Interviewer: The target is the bacterial growth inhibitor PemK: MASFEQGDVVRVPFPYTNRPTRQARPALVVSKDNAEEGFGLLWVVMITSAENRGWPDDVLIADLAGTGLPVASVIRPAKIATLEVADVSRLGRVPENVRKAVIQAIEKRLS

The starting antibody Fv, numbered sequentially along each chain, is: VH: EVTLKESGPALVKPTQTLTLTCTFSGFSLSTSDIMVGWIRQPPGKALEWLANIFFNDTKGYNPSLKNRLTISKDTSKNQVVLTMTNMDPVDTATYYCARVVKLAIDVWGQGTMVTVSS VL: DIQMTQSPSSLSASVGDRVTITCLASEDFYTLVAWYQQKPGKAPKLLIYATDKLQSGVPSRFSGSGSGTDYTLTISSLQPEDFATYYCQQSNVFSLTFGGGTKVEIK

Modelled complex:
Amino acid sequence: MASFEQGDVVRVPFPYTNRPTRQARPALVVSKDNAEEGFGLLWVVMITSAENRGWPDDVLIADLAGTGLPVASVIRPAKIATLEVADVSRLGRVPENVRKAVIQAIEKRLS
Amino acid sequence: EVTLKESGPALVKPTQTLTLTCTFSGFSLSTSDIMVGWIRQPPGKALEWLANIFFNDTKGYNPSLKNRLTISKDTSKNQVVLTMTNMDPVDTATYYCARVVKLAIDVWGQGTMVTVSS
Amino acid sequence: DIQMTQSPSSLSASVGDRVTITCLASEDFYTLVAWYQQKPGKAPKLLIYATDKLQSGVPSRFSGSGSGTDYTLTISSLQPEDFATYYCQQSNVFSLTFGGGTKVEIK
């Protein structure tokens, strides 16, 4: 049984789009690790290249160590999705300051 | 001084399994910004990506060929191995091993021609 | 699946001409596009990475640009040694996608 924690960098097979795609994408887990309480679901936010930054709440990942990402990237809290745990695999984790910044950005949008 | 060299059979019969080995030197597969990948090119046709492998054993496969491809590595030998099952004459191509750095191929192997014929 | 539509498939031009090759991505993924040159009988060679960054040792007449789904390779003044086939490539981190290629012939 796979479990994931908030701050995990993951590979997702079904990114949120208006069109189905079978291509994998990187994403950040933002939901708490409550596999039984989460009903096998994760909330993720999309990750893109740092060259594609410019949205107000983008959070930079400059230090790639431990993340599993091949290039400097940004996390985009405005692009959140719900995914099945069964379809997700772990690549690494972000530093705590990045995780906290992302959660803070999401909380601002909800309050 | 970064090099990659492909080795394997030049001739394969239809339905057989192709195994290609990439032996590389001048770098190690040790960080997330570096992958080793395989690309093929049928004579006179476009480049087609096949598979990539990361240091942490994360893998990517061409979706149209995923059921036929397996990529693996042996970090102690600086080798990456590609296996492709159920070969067909349309799979005749030059097969390249490549170093991918930050999502671009900066070093290509010389390539090896594989012919699939009865 | 992500596709890269490269155009034109071939072109003829004179030495000194400005040449433009276009790639259209089927989806806006990463904005990181690479461009390769391939001469007959040889492995491809990297020209441009990260959409607009020139690889070391590549002449400055080559340049890349683009954003979203539209990407361009430009040769500002075509030289006789630029006879080759050119490919664009995009990645979704785990995979690569090549365009169909553009054959450039020197008149």

Designer: All structures and effects on binding here are a prediction model's informed guesses, not measurements.

Interviewer: How should heavy S32W + light T31N rank against the start?

Designer: Below it, by prediction. Heavy S32 touches target G68 and hydrogen-bonds to the L69 backbone. Tryptophan gives those up for target L64 and A65, and heavy D33 leaves target P70. Light N31 only grazes target N52, where threonine rested. Either mutation could be responsible.

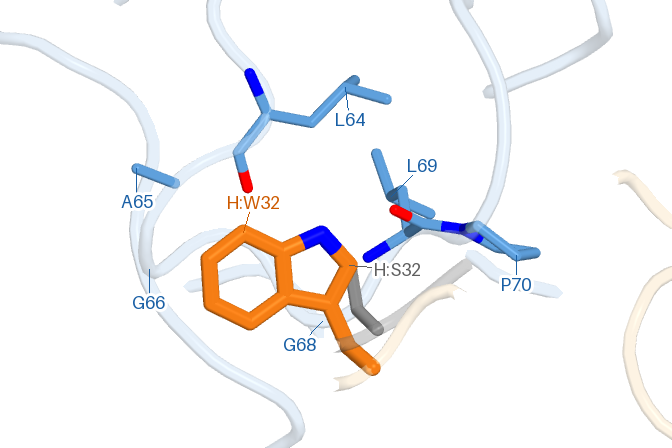
Heavy S32W near target L64, A65, G68 and L69, with the old side chain gray, the new one orange and target residues blue. Throughout, dashed lines are the polar contacts of just the one model drawn; the text counts only contacts that most of the models share.

Interviewer: What affinity change is expected for heavy N56D + T58D?

Designer: A large predicted decrease, with no reliable pose. Both original residues skim target L91, and heavy T58 also R11. Such faint contacts don't explain the drop.

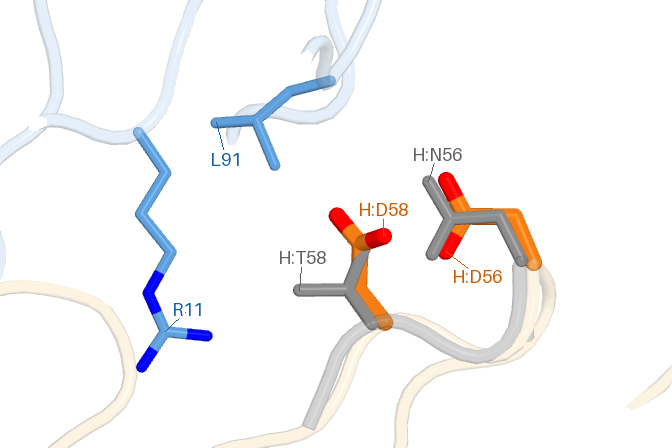
Heavy N56D + T58D beside target R11 and L91.

Interviewer: Does heavy D33Y + G60A improve binding?

Designer: No, predicted binding is far worse, and the antibody's placement becomes uncertain. Heavy D33 lay against target P70, while heavy G60 brushed target R11. Both replacements are larger, so crowding is plausible.

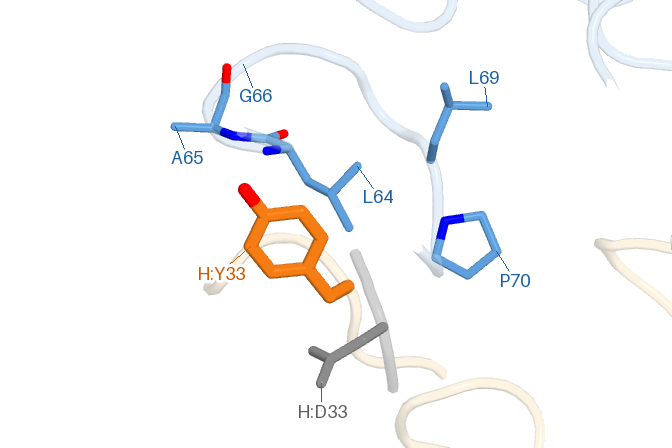
Heavy D33Y near target L64, L69 and P70.

Interviewer: Tell me whether light Y30D + S95D compromises binding.

Designer: It doesn't; it strengthens predicted binding, and this candidate becomes the current lead. In CDR-L1, light Y30 lay across target P26, I47, T48, S49 and V71. Aspartate instead forms salt bridges with target R25, R76 and K79, suggesting that this basic patch suits a negative charge. Light D95 loses serine's hydrogen bond to target Q23. The pose also shifts, letting heavy D33 bond to the backbone of target P70 and A72, so the credit can't be separated.

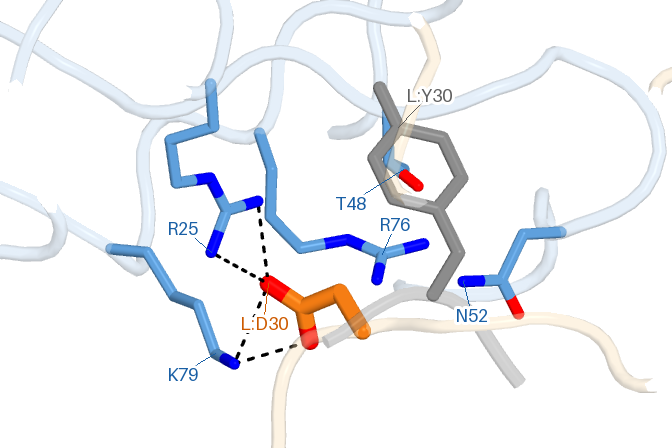
Light Y30D among target R25, T48, N52, R76 and K79.

Interviewer: Heavy F55E + T58D: gain, loss or wash?

Designer: A large predicted loss, leaving no dependable pose. In CDR-H2, heavy F55 covered target L64 and P70, and heavy T58 hydrogen-bonded to the target G68 backbone. Carboxylates probably sit poorly against this uncharged surface.

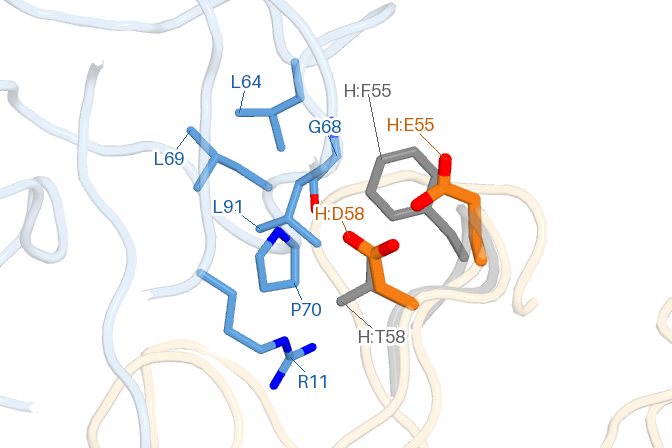
Heavy F55E + T58D near target L64, G68 and P70.

Interviewer: What does light K53N + V93N do to the strength of the complex?

Designer: It weakens the modelled complex greatly, and no clear arrangement emerges. Light K53 hardly reached target E51, whereas light V93 nestled against target P26 and P70. A polar amide between those prolines is the likelier problem.

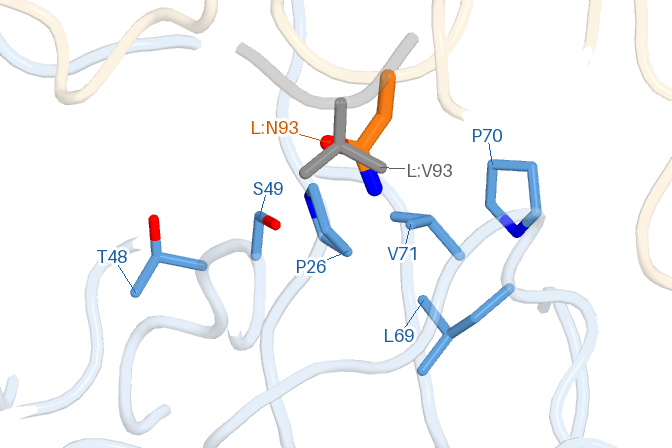
Light V93N near target P26 and P70.

Interviewer: Where does light N92L + F94W rank against the current lead?

Designer: About level in predicted binding, so neither mutation is kept. Light L92 trades a hydrogen bond to the target A24 backbone for contact with R25 and T48. Light W94 bonds to that backbone while retaining most of phenylalanine's contacts, which may compensate.

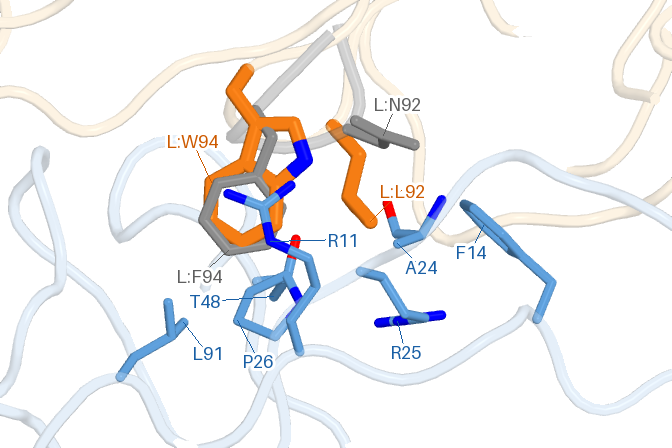
Light N92L + F94W among target F14, A24, R25 and P26.

Interviewer: What is the expected affinity change for light F94E?

Designer: A steep computed decrease, without a trustworthy pose. This CDR-L3 ring rested on target R11, A24, R25, P26 and L91. Despite the nearby arginines, the site seems to need a broad nonpolar face, and this single mutation isolates the effect.

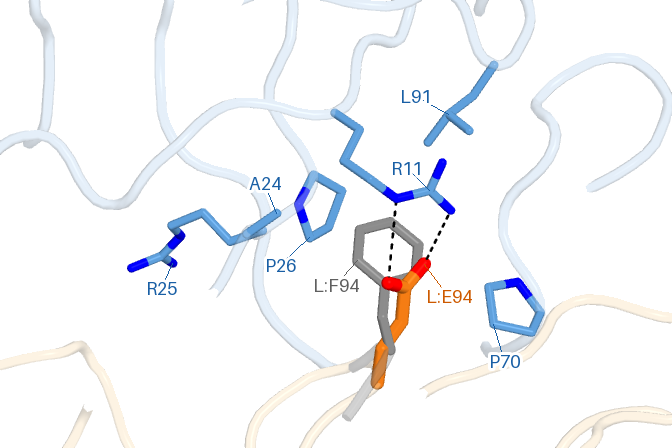
Light F94E among target R11, R25, P26 and L91.

Interviewer: Does heavy D33G + N56S improve binding?

Designer: No, it is predicted to worsen it. Heavy G33 keeps the backbone hydrogen bond with target P70 but loses aspartate's hold on V71 and A72. Heavy S56 drops asparagine's bonds to the target G68 and L69 backbone. The smaller residues probably can't reach.

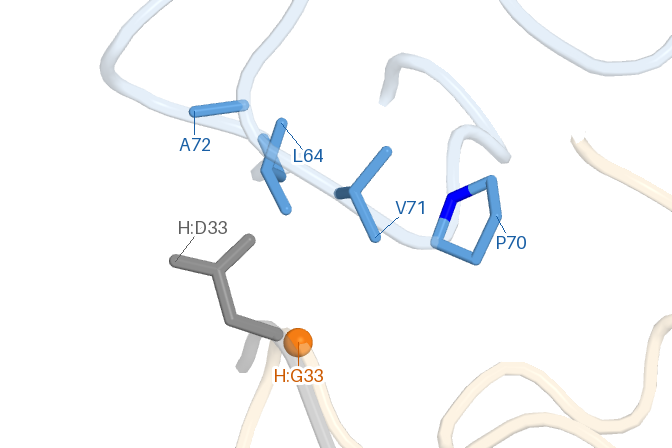
Heavy D33G beside target P70, V71 and A72.

Interviewer: Tell me if light V93W + D95N compromises binding.

Designer: Yes, modelled binding suffers. Light W93 adds target T48, S49 and V71 to valine's contacts, while light N95 loses a faint touch on target Q23 and A24. Meanwhile heavy D33 loses its hydrogen bonds and heavy F55 leaves target P70, so the bulky ring may displace the heavy chain.

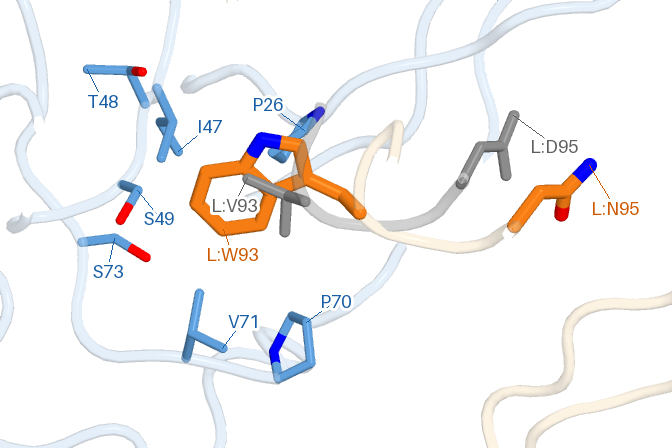
Light V93W + D95N with target P26, S49, P70 and V71.

Interviewer: Quick check on light F29K + L32H: gain, loss or wash?

Designer: A predicted loss. Light K29 still meets target F14, and light H32 keeps target E51 and N52, adding a hydrogen bond to the E51 backbone. The contacts leave this result unexplained.

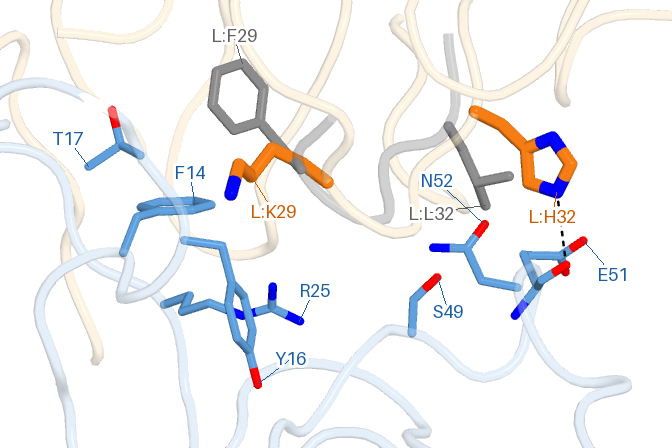
Light F29K + L32H near target F14, E51 and N52.

Interviewer: What does heavy M35G do to the complex?

Designer: It strengthens it in the prediction and joins the current lead. Neither residue at this CDR-H1 position steadily touches the target. Elsewhere, light K53 gains a salt bridge with target E51, and heavy D33 loses its backbone bond with target P70. The benefit looks indirect, perhaps from giving the loops room to settle.

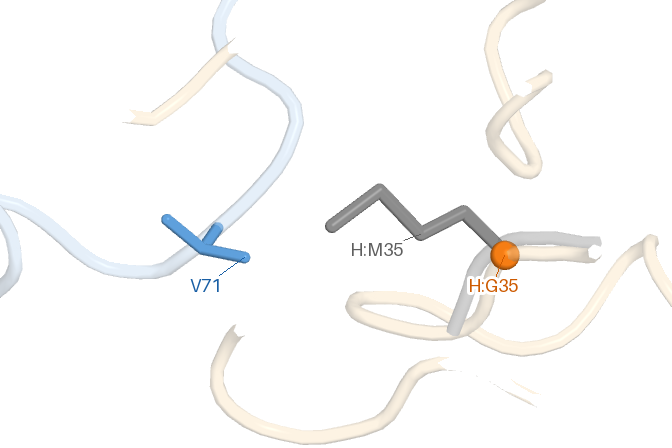
Heavy M35G with target V71.

Interviewer: How does heavy T58I + light T31S rank?

Designer: Roughly level by prediction, so the current lead stays. Heavy I58 replaces a hydrogen bond to target G68 with packing, and light S31 grazes target N52 as threonine did. That bond appears dispensable.

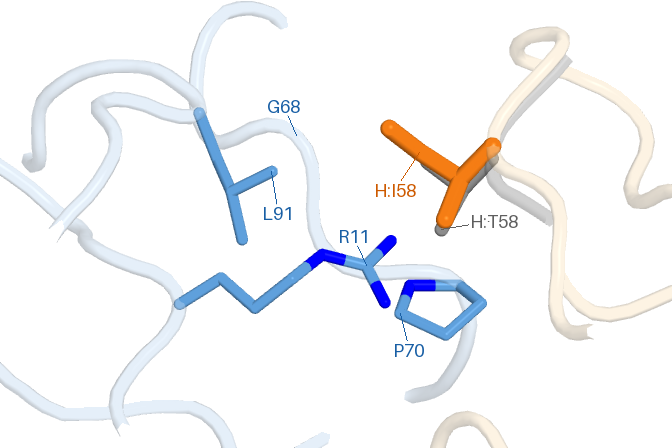
Heavy T58I near target G68 and P70.

Interviewer: What affinity change is expected from heavy K59R + L103N?

Designer: None to speak of is predicted, and neither is kept. Heavy R59 retains its backbone bond to target R11. In CDR-H3, heavy N103 exchanges nonpolar contact with target V71 for a hydrogen bond to S49, while heavy K102 loses its salt bridge with target E51. These changes may cancel.

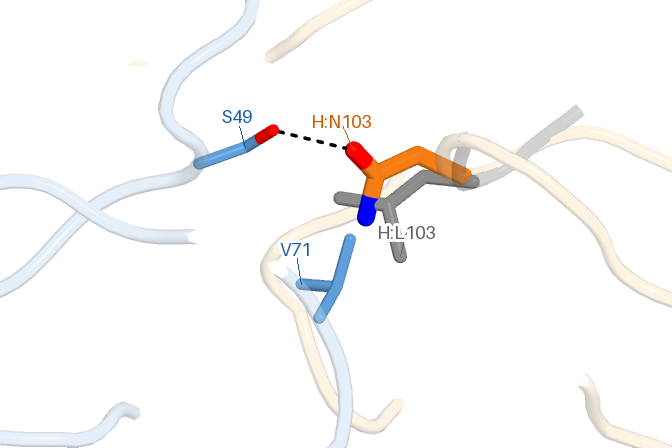
Heavy L103N beside target S49 and V71.

Interviewer: Does light T31D + N92M improve binding?

Designer: Yes, by prediction, and this candidate becomes the current lead. Where threonine only brushed target N52, light D31 hydrogen-bonds to target T48 and S49, whose hydroxyls suit a carboxylate. Light M92 gives up the bond to target A24 and lies against F14 and Q23. Heavy S64 also gains a bond to target R22. Either mutation, or both, may help.

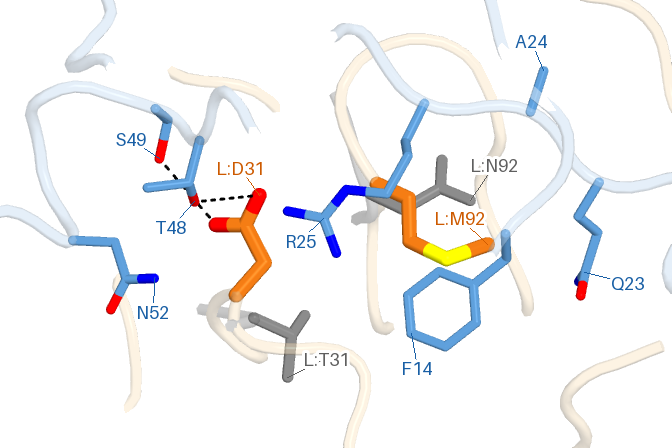
Light T31D + N92M among target F14, Q23, T48 and S49.

Interviewer: Does light E27L + D31R compromise binding?

Designer: Yes, computed binding falls. Light L27 keeps target T17 and adds F14, but light R31 forfeits the bonds to target T48 and S49. A long, positive side chain probably fits poorly there.

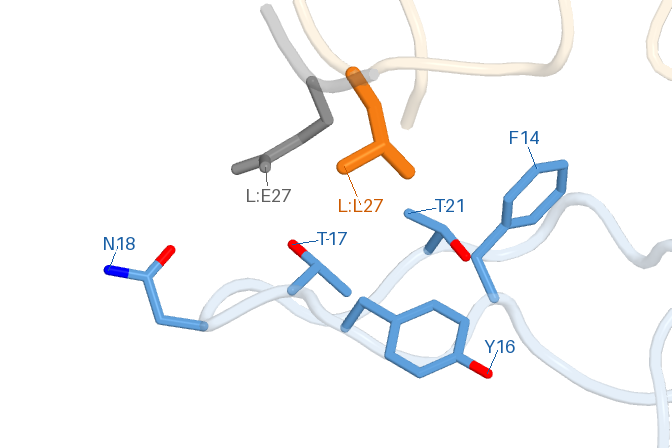
Light E27L near target F14 and T17.

Interviewer: Heavy F55T + light D31L: gain, loss or wash?

Designer: A predicted loss. Heavy T55 no longer reaches target L64 and P70, and light L31 cannot reproduce aspartate's hydrogen bonds to target T48 and S49. Both losses plausibly contribute.

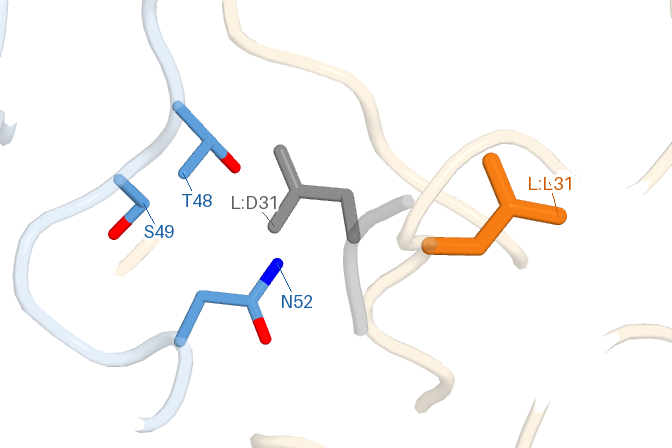
Light D31L near target T48, S49 and N52.

Interviewer: Which candidate is best overall?

Designer: The one carrying heavy M35G and light Y30D + T31D + N92M + S95D. It is predicted to bind far better than the start, with a confidently modelled interface: VH: EVTLKESGPALVKPTQTLTLTCTFSGFSLSTSDIGVGWIRQPPGKALEWLANIFFNDTKGYNPSLKNRLTISKDTSKNQVVLTMTNMDPVDTATYYCARVVKLAIDVWGQGTMVTVSS VL: DIQMTQSPSSLSASVGDRVTITCLASEDFDDLVAWYQQKPGKAPKLLIYATDKLQSGVPSRFSGSGSGTDYTLTISSLQPEDFATYYCQQSMVFDLTFGGGTKVEIK

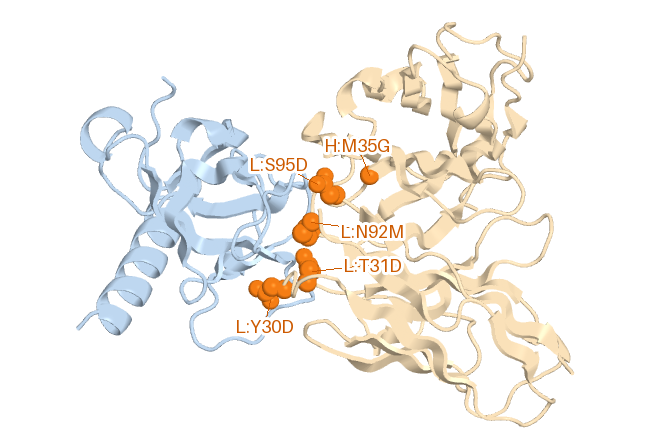
The final complex, with the target pale blue, the binder pale orange and side chains that differ from the start as orange spheres.

Interviewer: What does this target want from a binder?

Designer: The predictions favor short acidic side chains in CDR-L1: light D30 facing target R76 and K79, and light D31 facing target T48 and S49. They favor an aromatic ring at light 94 over target P26 and L91, compact nonpolar light V93 between the prolines, and heavy F55 against target L64 and P70. Polar heavy D33 and N56 hold the target's backbone, and glycine outranks methionine at heavy 35.

They disfavor glutamate at light 94 most clearly. On the weaker evidence of paired mutations, they also disfavor acids at heavy 55, 56 and 58, large rings at heavy 32, heavy 33 and light 93, asparagine at light 93, and arginine or leucine at light 31.